# Shaping an antibody against a stress-response barrel protein

A proline sat at the start of a helix, just after a histidine, offering its small nonpolar ring to any side chain that could lie against it. Around it, helical surfaces mixed greasy residues with aspartates, a glutamate and lysines. This was the site for an antibody Fv designed against a stress-response A/B barrel domain-containing protein from Umbelopsis. Each reported effect rests on a model's assessment of the interface, so structures and outcomes alike were computed rather than measured.

The target sequence, possibly one domain of the protein: MTVVHVVLVKFKAEVGEAMKQELCNKVVSLKDVIPGIIKASAGKNFSDRSKGFEWGWVFEHTSKKDLDDYAVHPAHQEFVKLLGNYRTDILAFDYEI

The starting antibody: VH: EVQLQESGPSLVKPSQTLSLTCSVTGDSKSLYYWSWIRKFPGNKLEYMGYIYYSGSTYYHPSLKSRISITRDTSKNQYYLQLNSVTTEDTATYYCASSDGDVWGAGTTVTVSS VL: DIVLTQSPATLSVTPGDSVSLSCRASQSVSWFLHWYQQKSHESPRLLIKYTSTRASGIPSRFSGSGSGTDFTLSINSVETEDFGMYFCQQVKSNSQTFGGGTKLEIK

HC and LC mark the antibody's heavy and light chains, each numbered sequentially. At the start, HC Y32 lay against target V72 and P74, while HC Y52 and Y53 hydrogen bonded to target H73 and D69, respectively. LC W31 packed against target K26, E78 and F79 and hydrogen bonded to target S29, with LC F32 covering target S29, L30 and V33. LC Y50 and T53 both met target E78. Each candidate was made from, and compared with, the best design up to that point, called the template.

Candidate 1 combined HC D99→V with LC Y50→V. The aspartate, in CDR-H3, had rested against target P74. The tyrosine, in CDR-L2, had packed on target A75 and E78 and hydrogen bonded to the A75 backbone. Predicted affinity fell sharply, and the template stayed. The model could not place this antibody with confidence, so there were no new contacts to read. Valine lacks the reach and flat face of tyrosine, and it also puts a branched, greasy group where a polar one had been in CDR-H3. Either change could have been responsible.

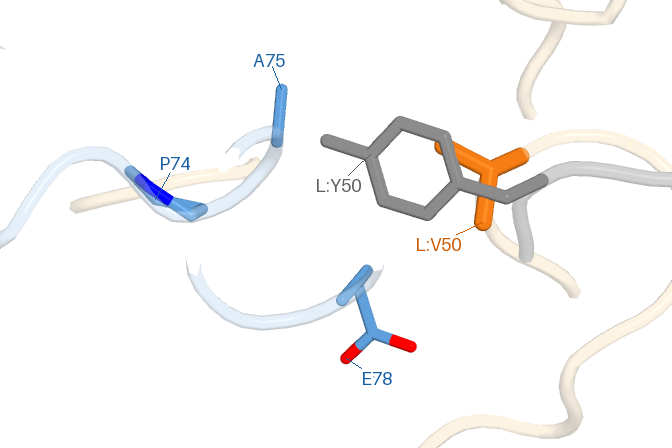
LC Y50→V beside target P74, A75 and E78, with the old side chain in gray, the new one in orange and target residues in blue. These views use one predicted model apiece and draw its polar contacts as dashes; only those that persist from model to model count as bonds in the text.

Candidate 2 introduced two arginines, LC S30→R and LC K92→R. The serine, in CDR-L1, had only grazed target S29, and the lysine, in CDR-L3, had lain against target D32. The pair was predicted to bind much worse, and no reliable pose emerged. Lysine to arginine preserves the charge facing the aspartate, so the more suspicious mutation was at LC 30, where a long cation might have crowded the neighboring LC W31. That remained an inference, since the two arrived together.

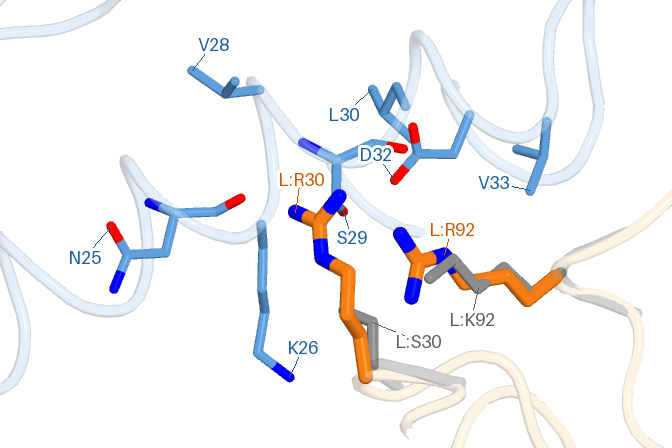
LC S30→R and K92→R, laid onto the template's pose, near target residues including K26, S29, D32 and V33.

Candidate 3 carried HC S54→P and HC D99→T. The serine, in CDR-H2, had brushed target K65, and the aspartate had packed on target P74. These mutations were expected to reduce affinity greatly, and the binding geometry became uncertain. Proline restricts the backbone and could have bent the loop holding HC Y52 and Y53. Threonine, like valine, branches close to the backbone and might have fitted poorly in the short CDR-H3. The result could not separate these explanations.

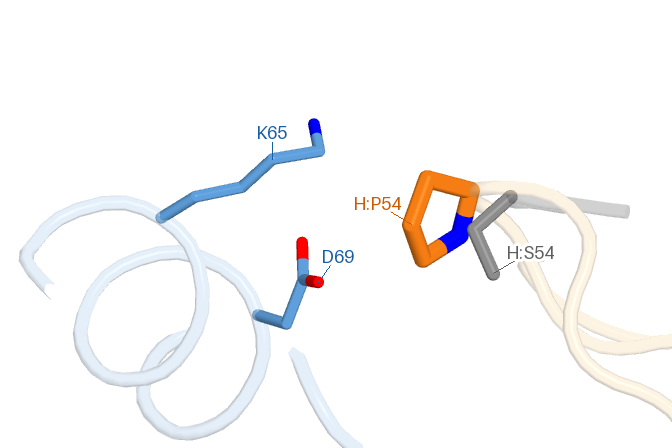
HC S54→P with target K65 and D69.

Candidate 4 paired LC S30→G with LC Y50→L. The serine had made only glancing contact with target S29, whereas the tyrosine had lain across target A75 and E78. Predicted affinity was far lower, again without a trustworthy pose. Leucine is hydrophobic but cannot reproduce a broad aromatic face, and glycine may have loosened CDR-L1. Both positions had now been altered in two unfavorable pairs, though neither had been changed alone.

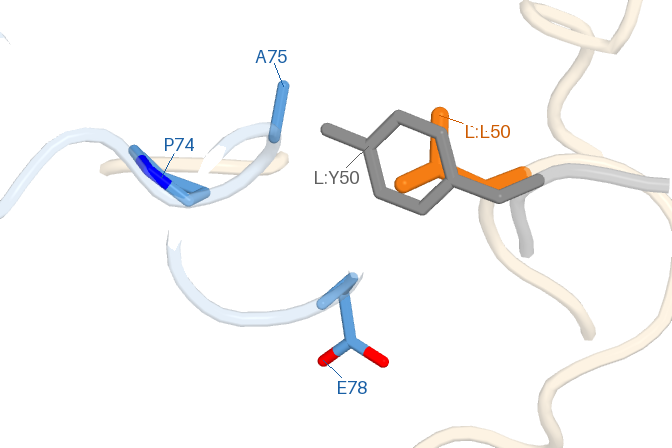
LC Y50→L with target P74, A75 and E78.

Candidate 5 replaced two lysines through LC K49→N and LC K92→D. The first, a framework residue just before CDR-L2, had lightly touched target E78, and the second had packed against target D32. The combination was expected to hurt badly, and the model settled on no convincing complex. Charge offered a plausible reason: two positive groups disappeared from beside acidic target residues, and one was replaced by an aspartate that would be expected to repel target D32.

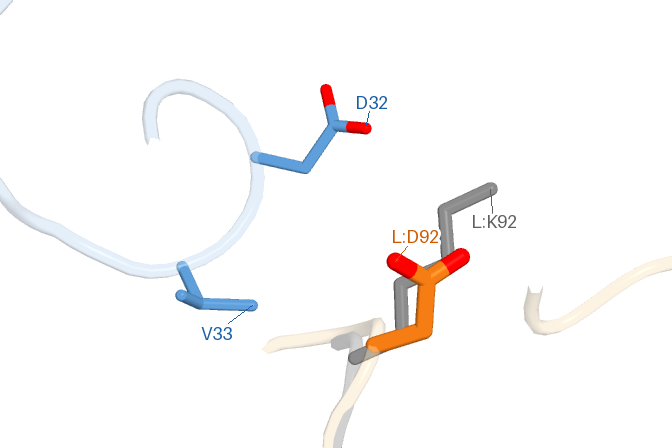
LC K92→D, laid onto the template's pose, with target D32 and V33.

Candidate 6 brought together HC D99→S and LC V91→F. The aspartate had contacted target P74, and the valine, in CDR-L3, had just reached target V33. Predicted affinity was essentially unchanged, so neither mutation was kept. The serine made no lasting contact with the target, and the phenylalanine, despite its size, still only skimmed target V33. LC T53 also stopped packing on target E78. Extra hydrophobic bulk apparently found no new surface to cover.

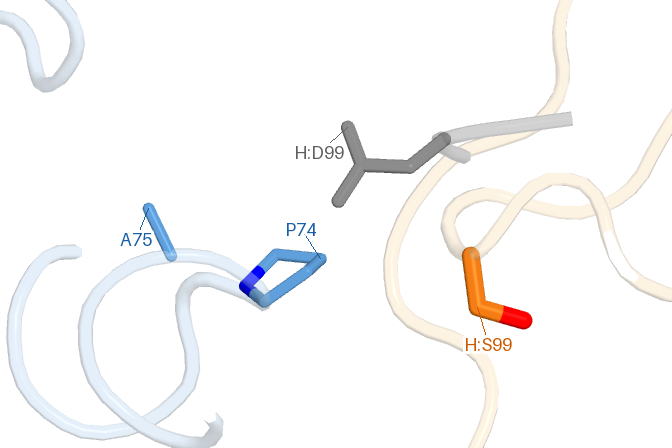
HC D99→S with target P74 and A75.

Candidate 7 made the single mutation LC Y50→F, removing the hydroxyl from the ring that had packed on target A75 and E78 and hydrogen bonded to the A75 backbone. It was predicted to bind about as well as the template, which stayed in place. Phenylalanine kept the packing and added target P74, while HC Y32 lost its own contact with that proline. The hydrogen bond therefore looked dispensable. The ring may have mattered more, which would fit the poor predictions for the pairs containing valine or leucine here.

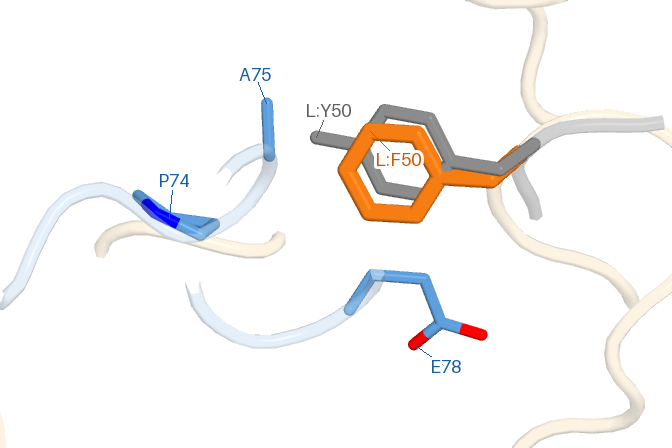
LC Y50→F with target P74, A75 and E78.

Candidate 8 tested LC K49→N by itself, changing the framework lysine that had grazed target E78. Predicted affinity fell, though less steeply than in candidate 5. The asparagine had no consistent contact with the target. A lysine can attract a glutamate without packing tightly against it, which may explain why so light a contact was worth keeping. The comparison also suggested that LC K92→D had added damage of its own to the earlier pair.

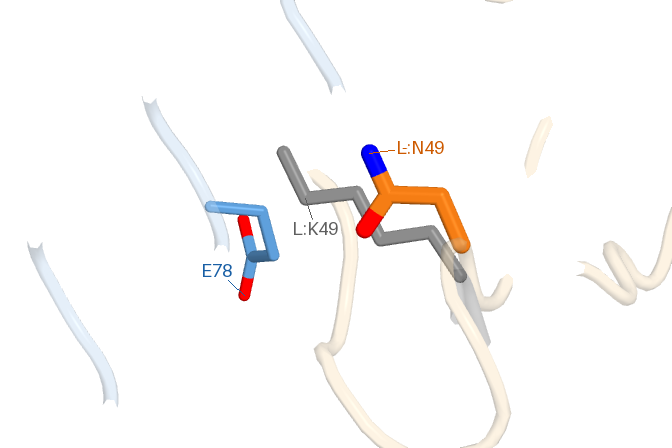
LC K49→N with target E78.

Candidate 9 took HC D99→S alone, shortening the side chain that had rested on target P74. This was expected neither to help nor to hurt, and it was not carried forward. The serine did not hold a contact with the target, and HC Y32 also came off target P74. The aspartate's charge thus seemed unnecessary. The large predicted losses in candidates 1 and 3 more likely came from branching at this position or from the accompanying mutations.

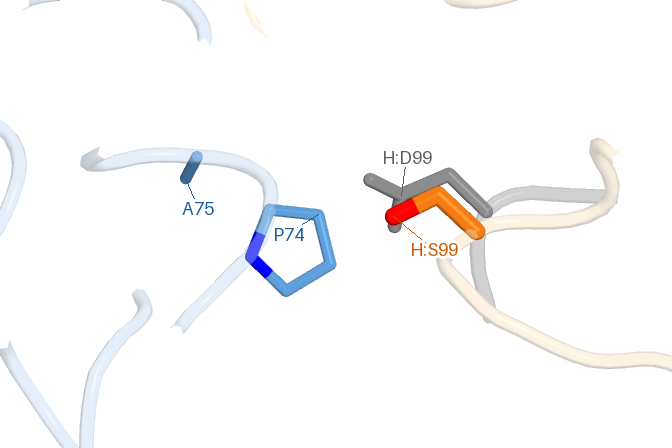
HC D99→S with target P74 and A75.

Candidate 10 was HC Y52→R, in CDR-H2, where the tyrosine had both packed against and hydrogen bonded to target H73. Predicted affinity rose, and this design became the template. The arginine gave up those contacts and only brushed target P35, but HC Y32 now packed on target H73. Removing one ring may have let another settle against the histidine. No salt bridge appeared, so the new charge itself had no clear role.

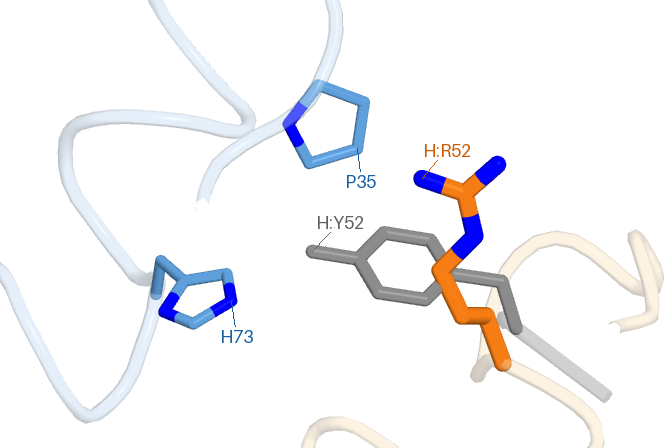
HC Y52→R with target P35 and H73.

Candidate 11 added HC S30→G in CDR-H1 and LC S95→P in CDR-L3. Neither serine had been in regular contact with the target. The pair was expected to enhance affinity, and both mutations joined HC R52 in the template. The new residues did not engage the target either, so contacts did not explain the gain. Glycine allows more backbone shapes and proline fewer, and either might have helped position a loop that did touch the site.

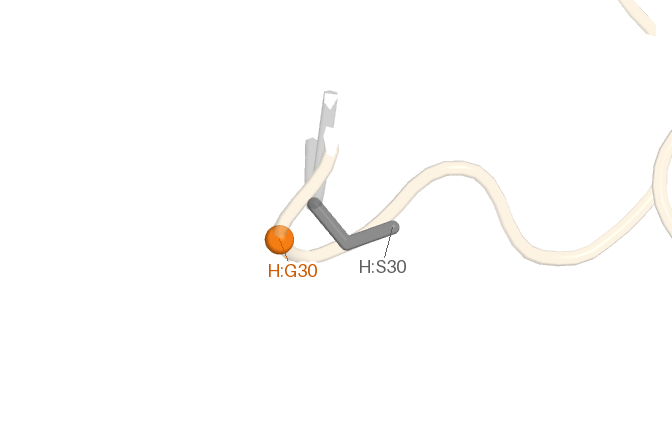
HC S30→G, with no target residue close enough to be drawn.

Candidate 12 combined HC S98→D with LC K92→R. The serine, in CDR-H3, had made no stable target contact, while the lysine had packed on target D32. Predicted affinity was higher, and the template took on both mutations. HC D98 reached target P74, and LC R92 kept the packing on target D32 while forming a salt bridge with it. Arginine's broad charged tip suits a carboxylate well, but either new interaction could have supplied the gain. The result also strengthened the suspicion that LC S30→R had been the trouble in candidate 2.

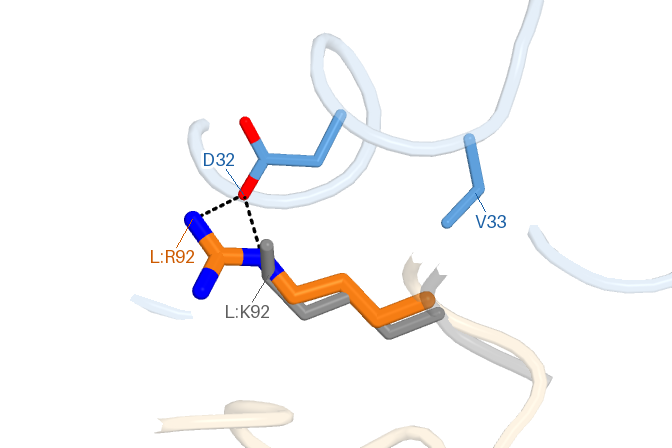
LC K92→R with target D32 and V33.

Candidate 13 made the mutation HC Y33→V in CDR-H1, at a tyrosine that had scarcely touched target P74. It was predicted to bind far worse, and the template was unchanged. The valine did pack on the proline, but neighboring HC Y32 lost its packing against target D69, H73 and P74. The larger residue had probably been supporting its neighbor or the shape of the loop, a role that its own slight contact concealed.

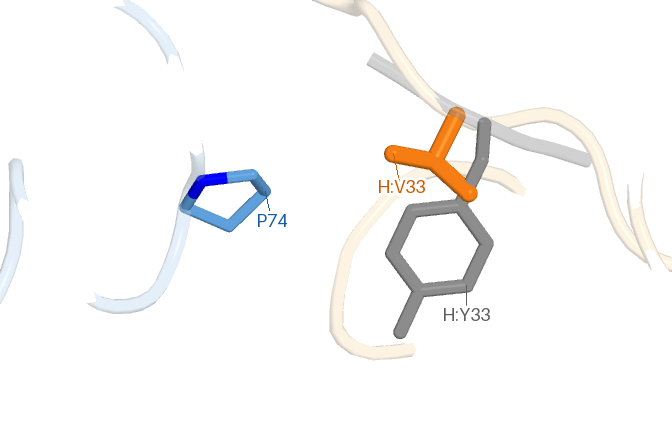
HC Y33→V with target P74.

Candidate 14 joined the reversion HC D98→S to LC Y50→I. The aspartate had packed on target P74, and the tyrosine had covered target A75 and E78 while hydrogen bonding to the A75 backbone. Predicted affinity dropped steeply, leaving no dependable pose. Serine at HC 98 had been compatible with a well-defined complex in earlier templates, so isoleucine was the likelier cause. It fitted the pattern of aliphatic residues faring poorly at LC 50, although each had come with a second mutation.

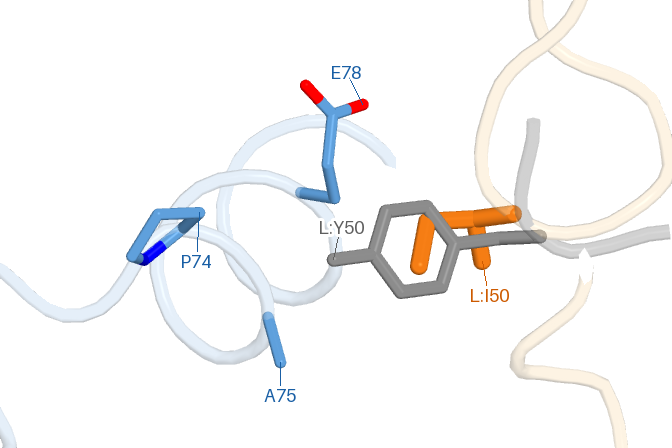
LC Y50→I with target P74, A75 and E78.

Candidate 15 tried HC Y33→S, putting a small polar residue in place of the tyrosine at the edge of target P74. This was expected to reduce affinity severely, and it was set aside. The serine had no sustained target contact, and HC Y32 again lost its packing on target D69, H73 and P74. CDR-H2 picked up contacts instead: HC R52 packed on target D69, HC Y53 met target D68, and HC S54 made a backbone hydrogen bond to target D69. These apparently could not compensate. With a greasy and a polar replacement disturbing the same neighbor, the tyrosine's bulk or shape was probably what counted.

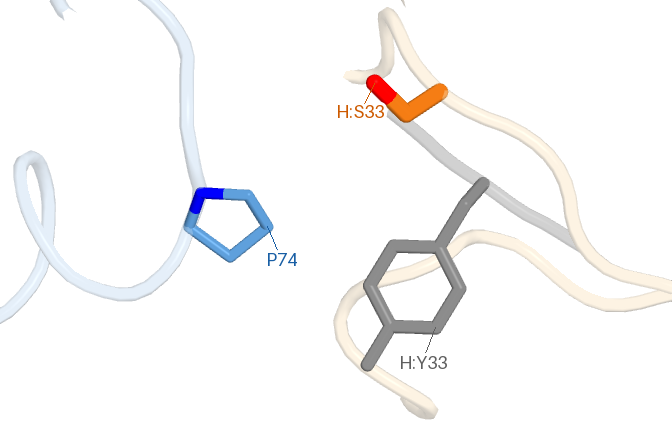
HC Y33→S with target P74.

The best design overall was candidate 12, carrying HC S30→G, Y52→R and S98→D together with LC K92→R and S95→P. It was predicted to bind far better than the starting antibody, with a confidently modelled interface.

Its sequence: VH: EVQLQESGPSLVKPSQTLSLTCSVTGDSKGLYYWSWIRKFPGNKLEYMGYIRYSGSTYYHPSLKSRISITRDTSKNQYYLQLNSVTTEDTATYYCASDDGDVWGAGTTVTVSS VL: DIVLTQSPATLSVTPGDSVSLSCRASQSVSWFLHWYQQKSHESPRLLIKYTSTRASGIPSRFSGSGSGTDFTLSINSVETEDFGMYFCQQVRSNPQTFGGGTKLEIK

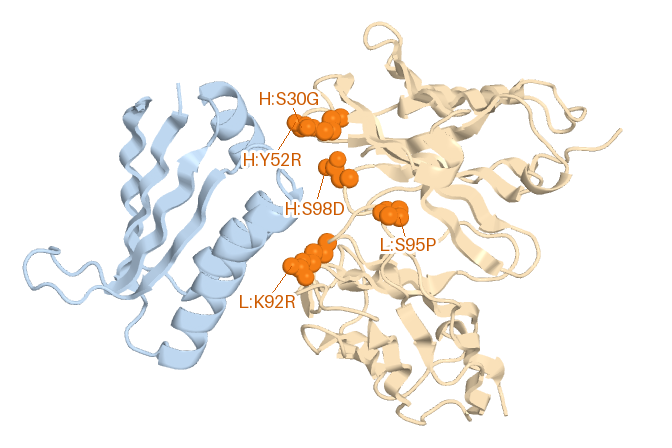
The whole final complex, with the target in pale blue, the antibody in pale orange and side chains that differ from the start as orange spheres.

The predictions favored aromatic rings laid across this target's helical surfaces. In the final model, HC Y32 packed on target D69, V72, H73 and P74 and hydrogen bonded to D69, and it seemed to need tyrosine beside it at HC 33. HC Y53 lay on target V72, HC R52 on target P35 and HC D98 on target P74. LC W31 and F32 covered the patch around target K26, S29, L30, V33, E78 and F79, though neither they nor HC Y32 and Y53 were mutated. Over target A75 and E78, LC 50 accepted either tyrosine or phenylalanine, with LC T53 hydrogen bonding to the glutamate.

The predictions also favored positive side chains facing the target's acids: arginine at LC 92 for target D32, and lysine at LC 49 near target E78, even with the like charge of target K81 close by. HC G30 and LC P95 were favored as a pair, away from direct contact. The clearest things to avoid were shrinking HC Y33 and trading LC K49 for asparagine. On the weaker evidence of paired mutations, the predictions also argued against aliphatic residues at LC 50, an acid at LC 92, arginine or glycine at LC 30, proline at HC 54, and valine or threonine at HC 99.